Q: The target is a ParB/Sulfiredoxin domain-containing protein from Thermococci.

Target sequence: MDDIILITREKTFEKAKHIKKENELVYGVEFELTMEYLPLNILIPTQWELNEAKLLVVLQEIKHGYDAPIIVLDYKGRYYVLDGHHRAFALKKLGFSQVECIILKPTKDVEIKIEESVKRVGLKSLDDIKIVRDRG

Starting minibinder: MAKPDFSGDELVLRVRYDGIDAEVYLSPDAVVIEFFEDPDDGPRWYLPPVQIDPNMSEEEKRRRARELAEKVIPSTVRRLREFGDDARFR

Folding the sequences together gives this model.
């Protein structure tokens, strides 16, 4: 059994800076990073499945103070999750209404096809994600 | 989200970096990059689709897609390895 190691709060900021640079390379425009609490019910997932074993660990750790923010893309006023699907899902199931987010936003208008991609597969909210087990 | 449907898209490039595969798909107006460790099972990671000019020739679109992939795939793979991902199984 592989150990499940959760990203720390500090490492989440480092990861967000990497994602920022990747998006800048991809789109040729600068992105800004900000911090804000966002309602969990407006977050749009970009992953359709979560690992059950990791989700259980995340649920346990949230009860003991696990506080890594969610990394999201602000695209035309909608918030797409780039990292932190397990903890966002877990927080919502635990009854939280808001979550701390690191928000990436392009500083200029740029065409990003993320909305079309998630709509094509029917992802609208965290509740659309399926929980899967390791295959035995 | 159900798995993205790439059945109508051209696979332009597949590379493997440090145990992670990246596949680059080209549609009429976008480039999509899919990352995975196991081609048959397990988690998939995606960069947001990158818009391309639909009026480019197919050869120009392929060149643009390969150029983009060469810029971004090594960096993305290093990030996935260094920080992990909440979608990782096992």
């Amino acid at each position: 059994m592989d150990d499940i190691i959760l990203i720390t709060r500090e490492k989440t900021f480092e990861k967000a800076k990497h994602i920022k640079k990747e998006n800048e390379l991809v789109y040729g425009v600068e992105f800004e990073l900000t911090m804000e609490y966002l309602p969990l019910n407006i977050l749009i997932p970009t992953q359709w499945e979560l690992n059950e074993a990791k989700l259980l660990v995340v649920l346990q750790e949230i009860k003991h103070g696990y506080d890594a923010p969610i990394i999201v893309l602000d695209y035309k006023g909608r918030y797409y999750v780039l990292d932190g699907h397990h903890r966002a899902f877990a927080l919502k199931k635990l009854g939280f209404s808001q979550v701390e987010c690191i928000i990436l936003k392009p500083t200029k208008d740029v065409e990003i096809k993320i909305e079309e991609s998630v709509k094509r597969v029917g992802l609208k909210s965290l509740d659309d994600i399926k929980i899967v087990r390791d295959r035995g | 989200m159900a798995k993205p449907d790439f059945s109508g898209d051209e696979l332009v490039l597949r590379v493997r970096y440090d145990g992670i595969d990246a596949e680059v798909y080209l549609s009429p107006d976008a480039v999509v990059i899919e990352f995975f460790e196991d081609p048959d099972d397990g988690p998939r990671w995606y960069l947001p689709p990158v818009q391309i000019d639909p009026n480019m020739s197919e050869e120009e679109k392929r060149r643009r897609a390969r150029e983009l992939a060469e810029k971004v795939i090594p960096s993305t793979v290093r990030r996935l390895r260094e920080f992990g991902d909440d979608a990782r199984f096992r």

All structures and binding outcomes here are predicted from models of the complex, not measured.

The first mutant is p.Lys3Ser/p.Arg90Gln. The binder's loop residue Lys3 grazes target Trp48, and its strand residue Arg90 grazes target Asp2. Would the pair be a gain or a loss for binding?

A: Neither one, by prediction, so the starting design remains the baseline. The mutant's placement on the target is too uncertain to describe, but both old contacts are marginal, so there may be little to lose.

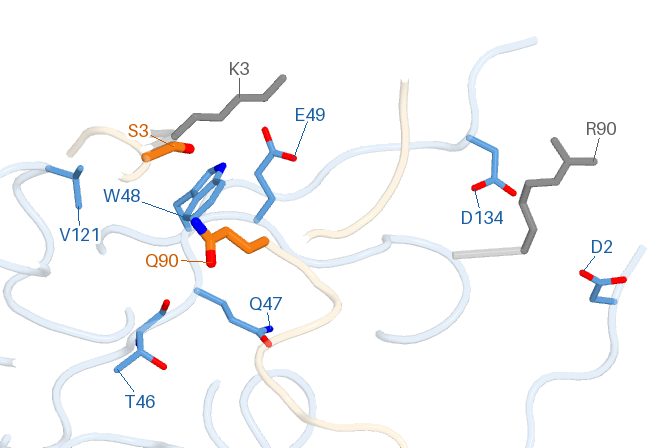
The p.Lys3Ser/p.Arg90Gln edits are overlaid on the baseline pose, with old side chains in gray, new ones in orange, and target residues including Asp2, Trp48 and Val121 in blue. Each close-up shows one of several predicted models, with close polar atoms joined by dashes; some don't hold up in repeat predictions, and the text doesn't count them.

Q: In p.Val50Leu/p.Phe83Asp, the binder's loop residue Val50 starts against target Val26, and its helical Phe83 against target Ile7, Lys11, Glu14, Lys15 and His18. Would this be expected to raise or lower binding?

A: Lower it, most likely. No reliable pose emerges. Replacing a broad aromatic surface with a small acid near target Glu14 is a plausible cause, though the two edits cannot be separated.

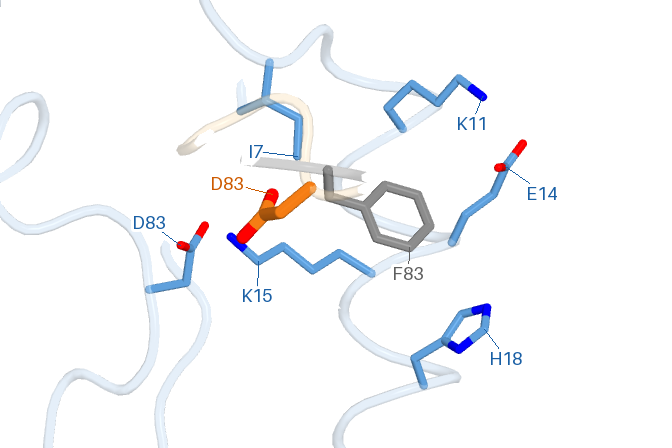
The p.Phe83Asp edit is overlaid on the baseline pose beside target Ile7, Lys11, Glu14, Lys15 and His18.

Q: Suppose p.Lys3Glu/p.Arg90Gln were present, again changing the residues that brush target Trp48 and Asp2. Would this become a poorer binder?

A: No, it is predicted to be about as good as before, and the baseline stays. Binder Glu3 only skims target Trp48 and Val121. Binder Gln90 rests on and hydrogen-bonds to target Asp83, and makes a backbone hydrogen bond with target Gln47, while binder Arg79 comes off target Lys15. The new polar bonds may only repay the cost of displacing water.

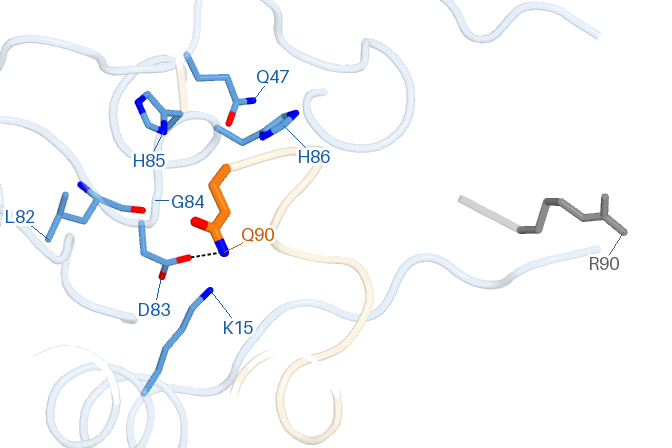
The p.Arg90Gln edit appears near target Gln47 and Asp83, with the old binder overlaid on the new pose.

Q: Binder Ala30 and Phe89, both in strands, lie against target Lys113 and Asn51 respectively. Is p.Ala30Arg/p.Phe89Lys a gain or a loss?

A: A predicted loss, with no trustworthy pose to inspect. Arginine could crowd and repel target Lys113, and lysine lacks the flat face of phenylalanine. Either edit could be responsible.

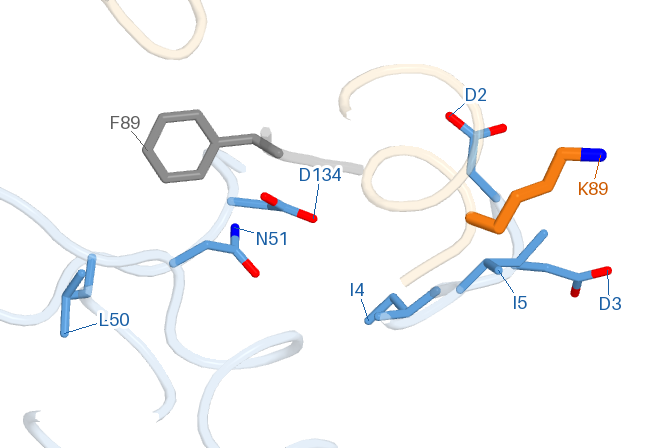
The p.Phe89Lys edit is overlaid on the baseline pose near target Asp2, Ile4 and Asn51.

Q: The binder's loop residue Asp86 hydrogen-bonds to the backbone of target Gly84 and His85 and nestles against Gly84 and His86, close to the like charge of target Asp83. Should p.Asp86Ser raise or lower binding?

A: Lower it, the prediction says. Serine's contacts are unresolved, but a carboxylate suits backbone amide groups, and that fit probably outweighs the nearby repulsion.

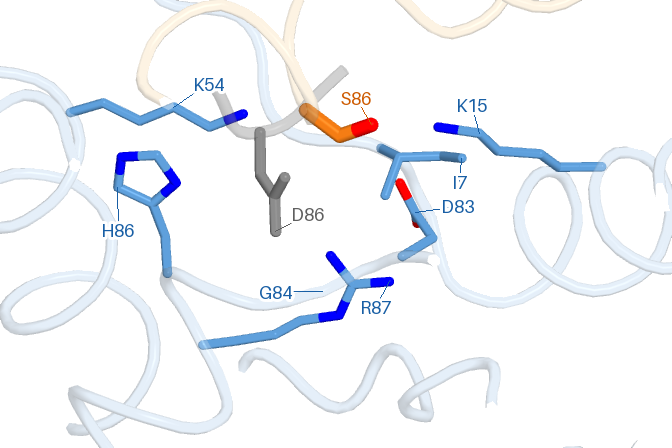
The p.Asp86Ser edit is overlaid on the baseline pose by target Asp83, Gly84, His86 and Arg87.

Q: Suppose p.Phe83Leu/p.Asp86Ala replaced both the ring lying along target Lys15 and His18 and that same backbone-binding acid. Would the binder be poorer?

A: Yes, it is predicted to be poorer, and it has no dependable pose. Leucine offers less surface, and alanine's side chain cannot hydrogen-bond. Since removing binder Asp86 already hurts on its own, leucine's share is unknown.

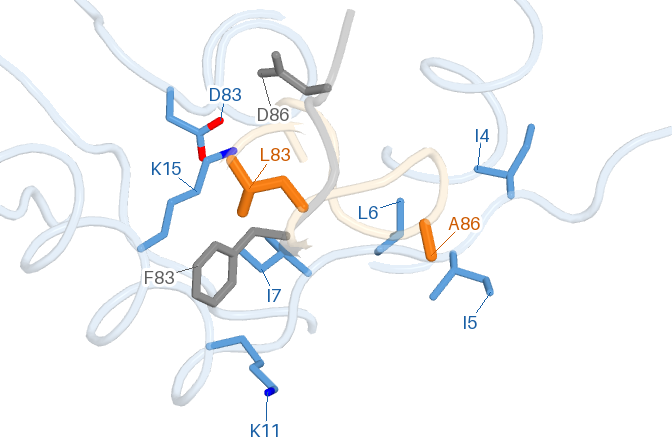
The p.Phe83Leu/p.Asp86Ala edits are overlaid on the baseline pose near target Ile7, Lys11, Lys15 and Asp83.

Q: Binder Pro4, in a loop, leans on target Trp48. Would p.Pro4Ala be a gain or a loss?

A: Neither one in the model, so it is not kept. Ala4 finds no lasting contact, the pose shifts, and binder Arg79 no longer rests on target Lys15. This proline's contact seems dispensable.

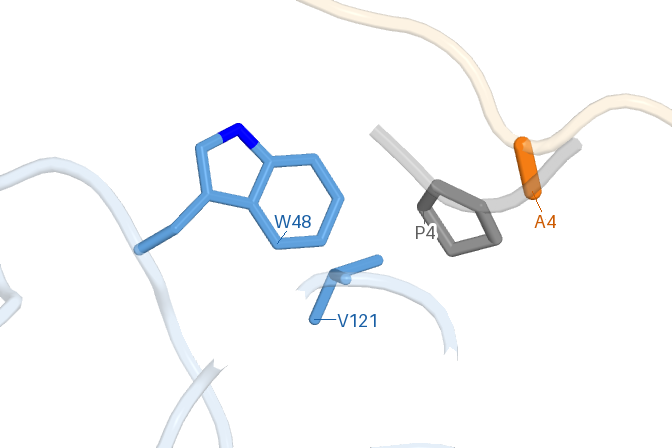
The p.Pro4Ala edit is shown with target Trp48 and Val121.

Q: What about p.Val50Ser, at the loop position resting on target Val26? Relative to the baseline, is it expected to raise or lower binding?

A: Raise it, most likely, and this mutant becomes the baseline. Ser50 only brushes target Val26 and Tyr27, but the binder shifts. Its Pro4 now meets target Val121, its Asp29 presses on target Lys113, and its Asp9 forms a salt bridge with target Arg120. Its Asp86 also escapes the like charge of target Asp83. The benefit probably comes from this reseating more than from serine's own contacts.

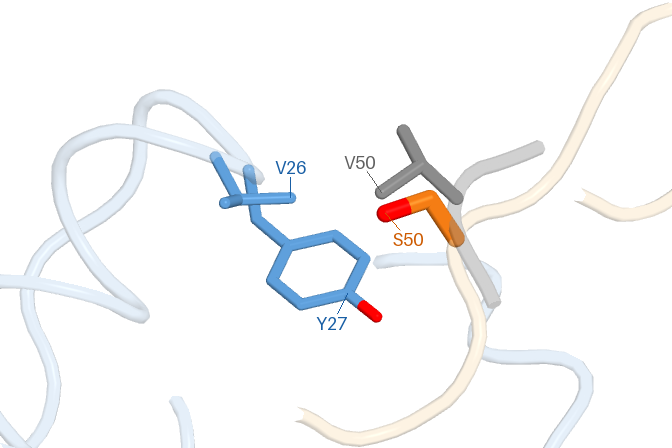
The p.Val50Ser edit is shown with target Val26 and Tyr27.

Q: Suppose p.Tyr46Leu/p.Arg79Ile were added. The binder's loop residue Tyr46 has no stable target contact. Its helical Arg79 lies across target Lys15, His18, Ile19 and Glu22, forming a salt bridge with Glu22 but sitting near the positive Lys15. Would the binder be poorer?

A: No, it is predicted to be far better, and both edits join the baseline. Leu46 reaches target Ile19, while Ile79 covers the same patch as arginine, without the salt bridge or the repulsion. A binder loop also engages: Asp40 settles on target Asn51, Asp41 hydrogen-bonds to that residue's backbone, and Gly42 pairs backbones with target Glu49. The surface around target Ile19 seems to suit nonpolar side chains, though neither edit can take sole credit.

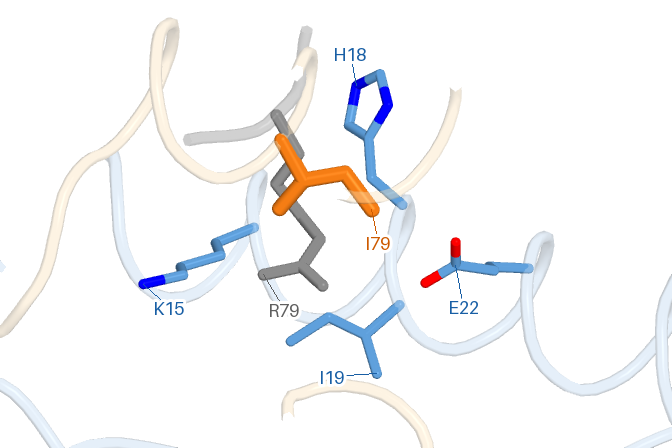
The p.Arg79Ile edit is shown with target Lys15, His18, Ile19 and Glu22.

Q: The binder's loop residue Glu37 has no regular partner on the target, and its strand residue Arg88 shares a backbone hydrogen bond with target Ile5. Is p.Glu37Tyr/p.Arg88Glu a gain or a loss?

A: A predicted gain, and both are carried forward. Tyr37 has no regular partner either, and Glu88 keeps the backbone bond. Binder Asp41 gains a hydrogen bond to target His86. Binder Arg44 moves away from the like charge of target Lys15 but loses its salt bridge with target Asp83, and binder Phe83 leaves target Lys11. An acid may suit the neighborhood of target Lys54, but the contacts give no clear explanation.

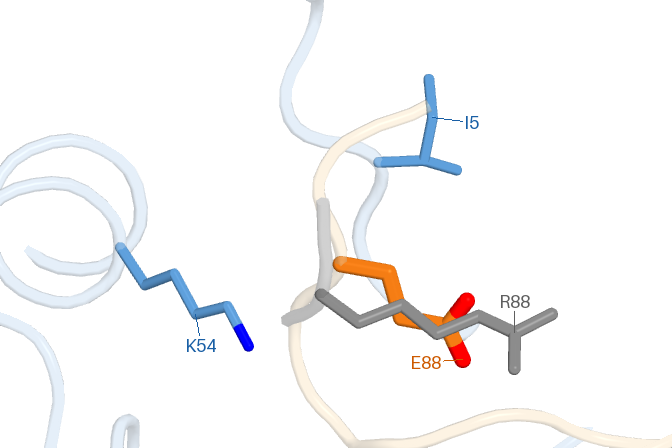
The p.Arg88Glu edit is shown with target Ile5 and Lys54.

Q: Binder Asp38, in a loop, forms a salt bridge with target Lys54. Would p.Asp38Leu be expected to raise or lower binding?

A: Lower it, most likely. Leucine makes no lasting contact, and binder Asp40 and Asp41 let go of target Asn51. Binder Asp85 picks up a salt bridge with target Lys54, apparently without compensating. Asp38 probably helps hold its loop against the target.

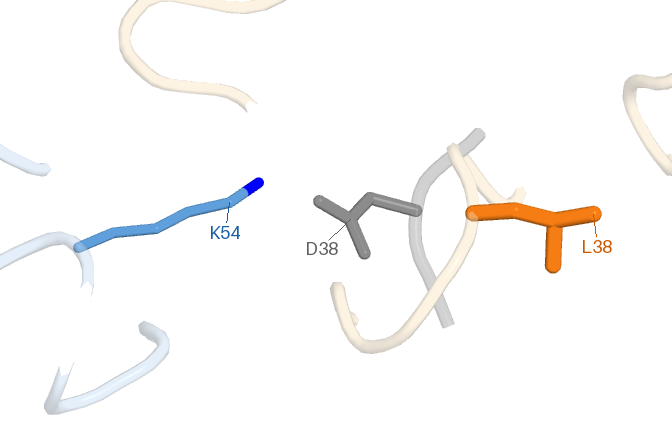
The p.Asp38Leu edit is shown with target Lys54.

Q: The binder's loop residue Asp85 sits near another negative charge, target Asp83. With p.Asp85Ser, would the binder be poorer?

A: Yes, poorer by prediction. Serine only grazes target Ile7, Lys15 and Lys54. Binder Phe83 regains target Lys11, but the hydrogen bonds from binder Asp41 to target His86 and from binder Gly42 to target Glu49 disappear. With lysines nearby, the acid may be better placed than its negative neighbor suggests.

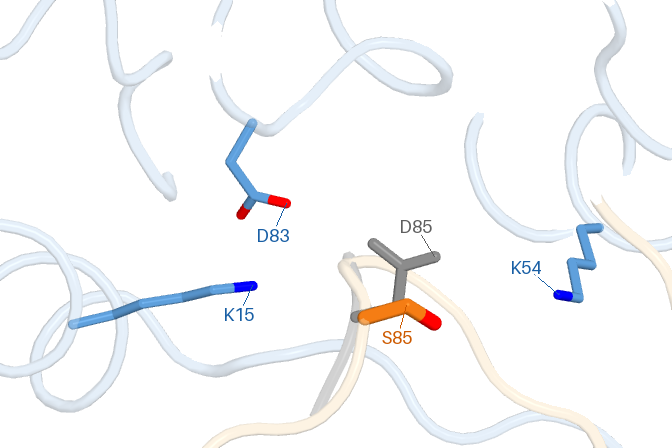
The p.Asp85Ser edit is shown with target Lys15, Lys54 and Asp83.

Q: Binder Pro43, in a loop, sits against target Trp48. Would p.Pro43Thr be a gain or a loss?

A: A large predicted loss. Threonine finds no stable contact, binder Asp40 leaves target Asn51, and binder Asp41 loses its bonds to target Asn51 and His86. Proline likely both fits the aromatic face and stiffens the loop for its neighbors.

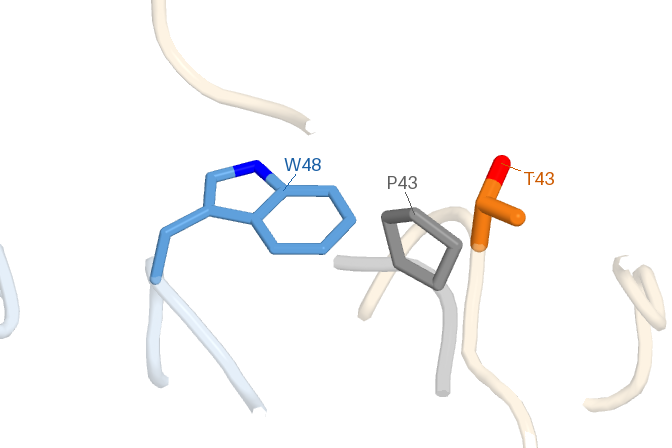
The p.Pro43Thr edit is shown with target Trp48.

Q: Beside that proline on target Trp48, binder Arg44 rests on target Gln47. Relative to the baseline, should p.Pro43Thr/p.Arg44His raise or lower binding?

A: Lower it sharply, according to the model. Thr43 makes a backbone hydrogen bond with target Gln47, His44 skims target Lys15, Gln47 and Asp83, and binder Pro48 meets target Leu82. However, binder Asp40, Asp41 and Gly42 lose contacts with target Asn51, His86 and Glu49 respectively. Nothing gained appears to replace the proline.

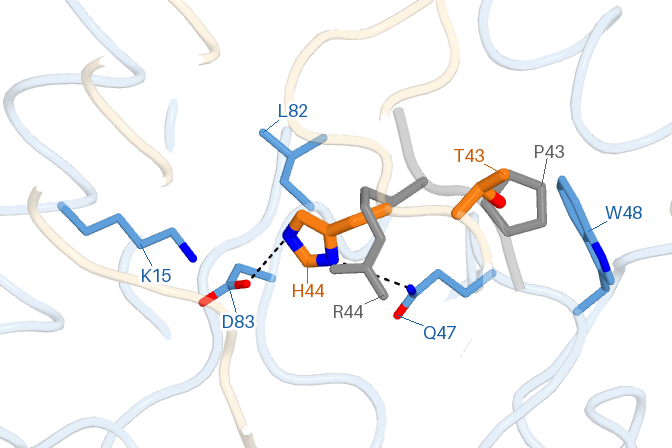
The p.Pro43Thr/p.Arg44His edits are shown with target Lys15, Gln47, Trp48, Leu82 and Asp83.

Q: Suppose p.Phe35Val/p.Pro43Thr were present, changing a strand residue with no consistent target contact along with the proline on target Trp48. Would the binder be poorer?

A: Yes, it is predicted to be far poorer. Val35 stays unengaged and Thr43 just brushes target Gln47. Binder Phe83 regains target Lys11, but binder Asp40 and Gly42 lose target Asn51 and Glu49. The missing proline is probably explanation enough.

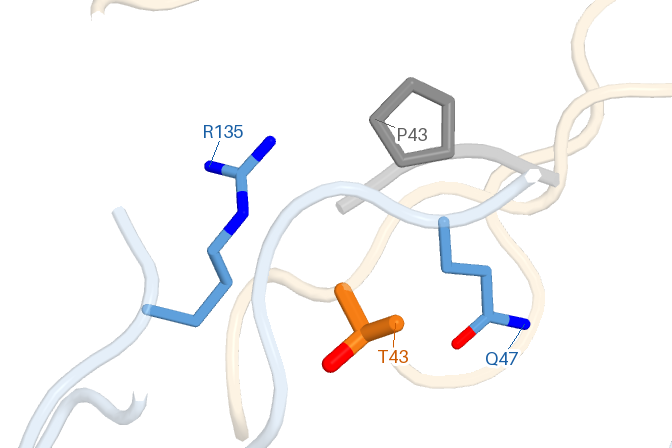
The p.Pro43Thr edit appears with target Gln47 and Arg135, with the old binder overlaid on the new pose.

Q: The binder's strand residue Glu34 lightly touches target Trp48, and its Phe83 lies on target Glu14, Lys15 and His18. Is p.Glu34Trp/p.Phe83Tyr a gain or a loss?

A: A predicted loss, despite new contacts. Trp34 presses on target Trp48, Tyr83 adds target Lys11 and a hydrogen bond to His18, and binder Met1 meets target Gln47 and Trp48. Yet binder Asp40 and Asp41 lose their hold on target Asn51 and His86. The bulky tryptophan may displace that loop, though neither edit is seen alone.

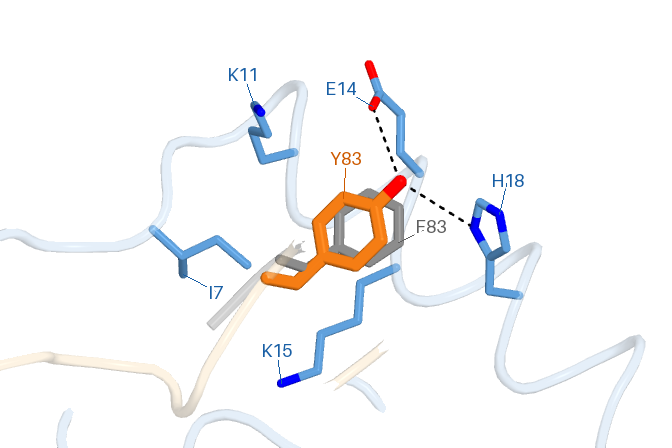
The p.Phe83Tyr edit is shown with target Ile7, Lys11, Glu14, Lys15 and His18.

Q: Which design comes out best overall?

A: The one carrying p.Glu37Tyr/p.Tyr46Leu/p.Val50Ser/p.Arg79Ile/p.Arg88Glu. It is predicted to bind far better than the start, with a confidently modelled interface.

Final sequence: MAKPDFSGDELVLRVRYDGIDAEVYLSPDAVVIEFFYDPDDGPRWLLPPSQIDPNMSEEEKRRRARELAEKVIPSTVRILREFGDDAEFR

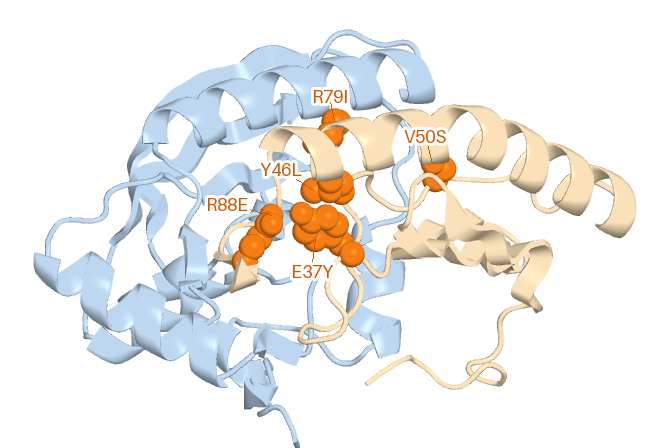
The final complex shows the target in pale blue and the binder in pale orange, with side chains that differ from the start as orange spheres.

Q: What does this target want from a binder?

A: The predictions favor a well-seated binder loop, with Pro43 on target Trp48, acids at 38 and 41 facing target Lys54, and Asp40 and Gly42 meeting target Asn51 and Glu49. Binder Trp45, Leu47, Pro48 and Pro49 extend the packing, though no edit tests them, and small, polar serine is favored over valine at 50.

On the binder's helix, they favor nonpolar Ile79 and aromatic Phe83 along the target helix from Glu14 to Glu22, with the caveat that these positions change only in paired edits. Beyond it they favor acids at 85 and 86, the latter bonding to the backbone around target His86 and pairing with target Arg87. The binder's last strand pairs backbones with target Asp3 and Ile5 and lays Phe89 against target Ile4 and Asn51.

The predictions argue most strongly against giving up binder Pro43, and also against removing the acids at 38, 85 or 86, even to relieve an apparent repulsion. Extra contacts elsewhere are a poor trade when they come with a looser hold around target Glu49 and Asn51.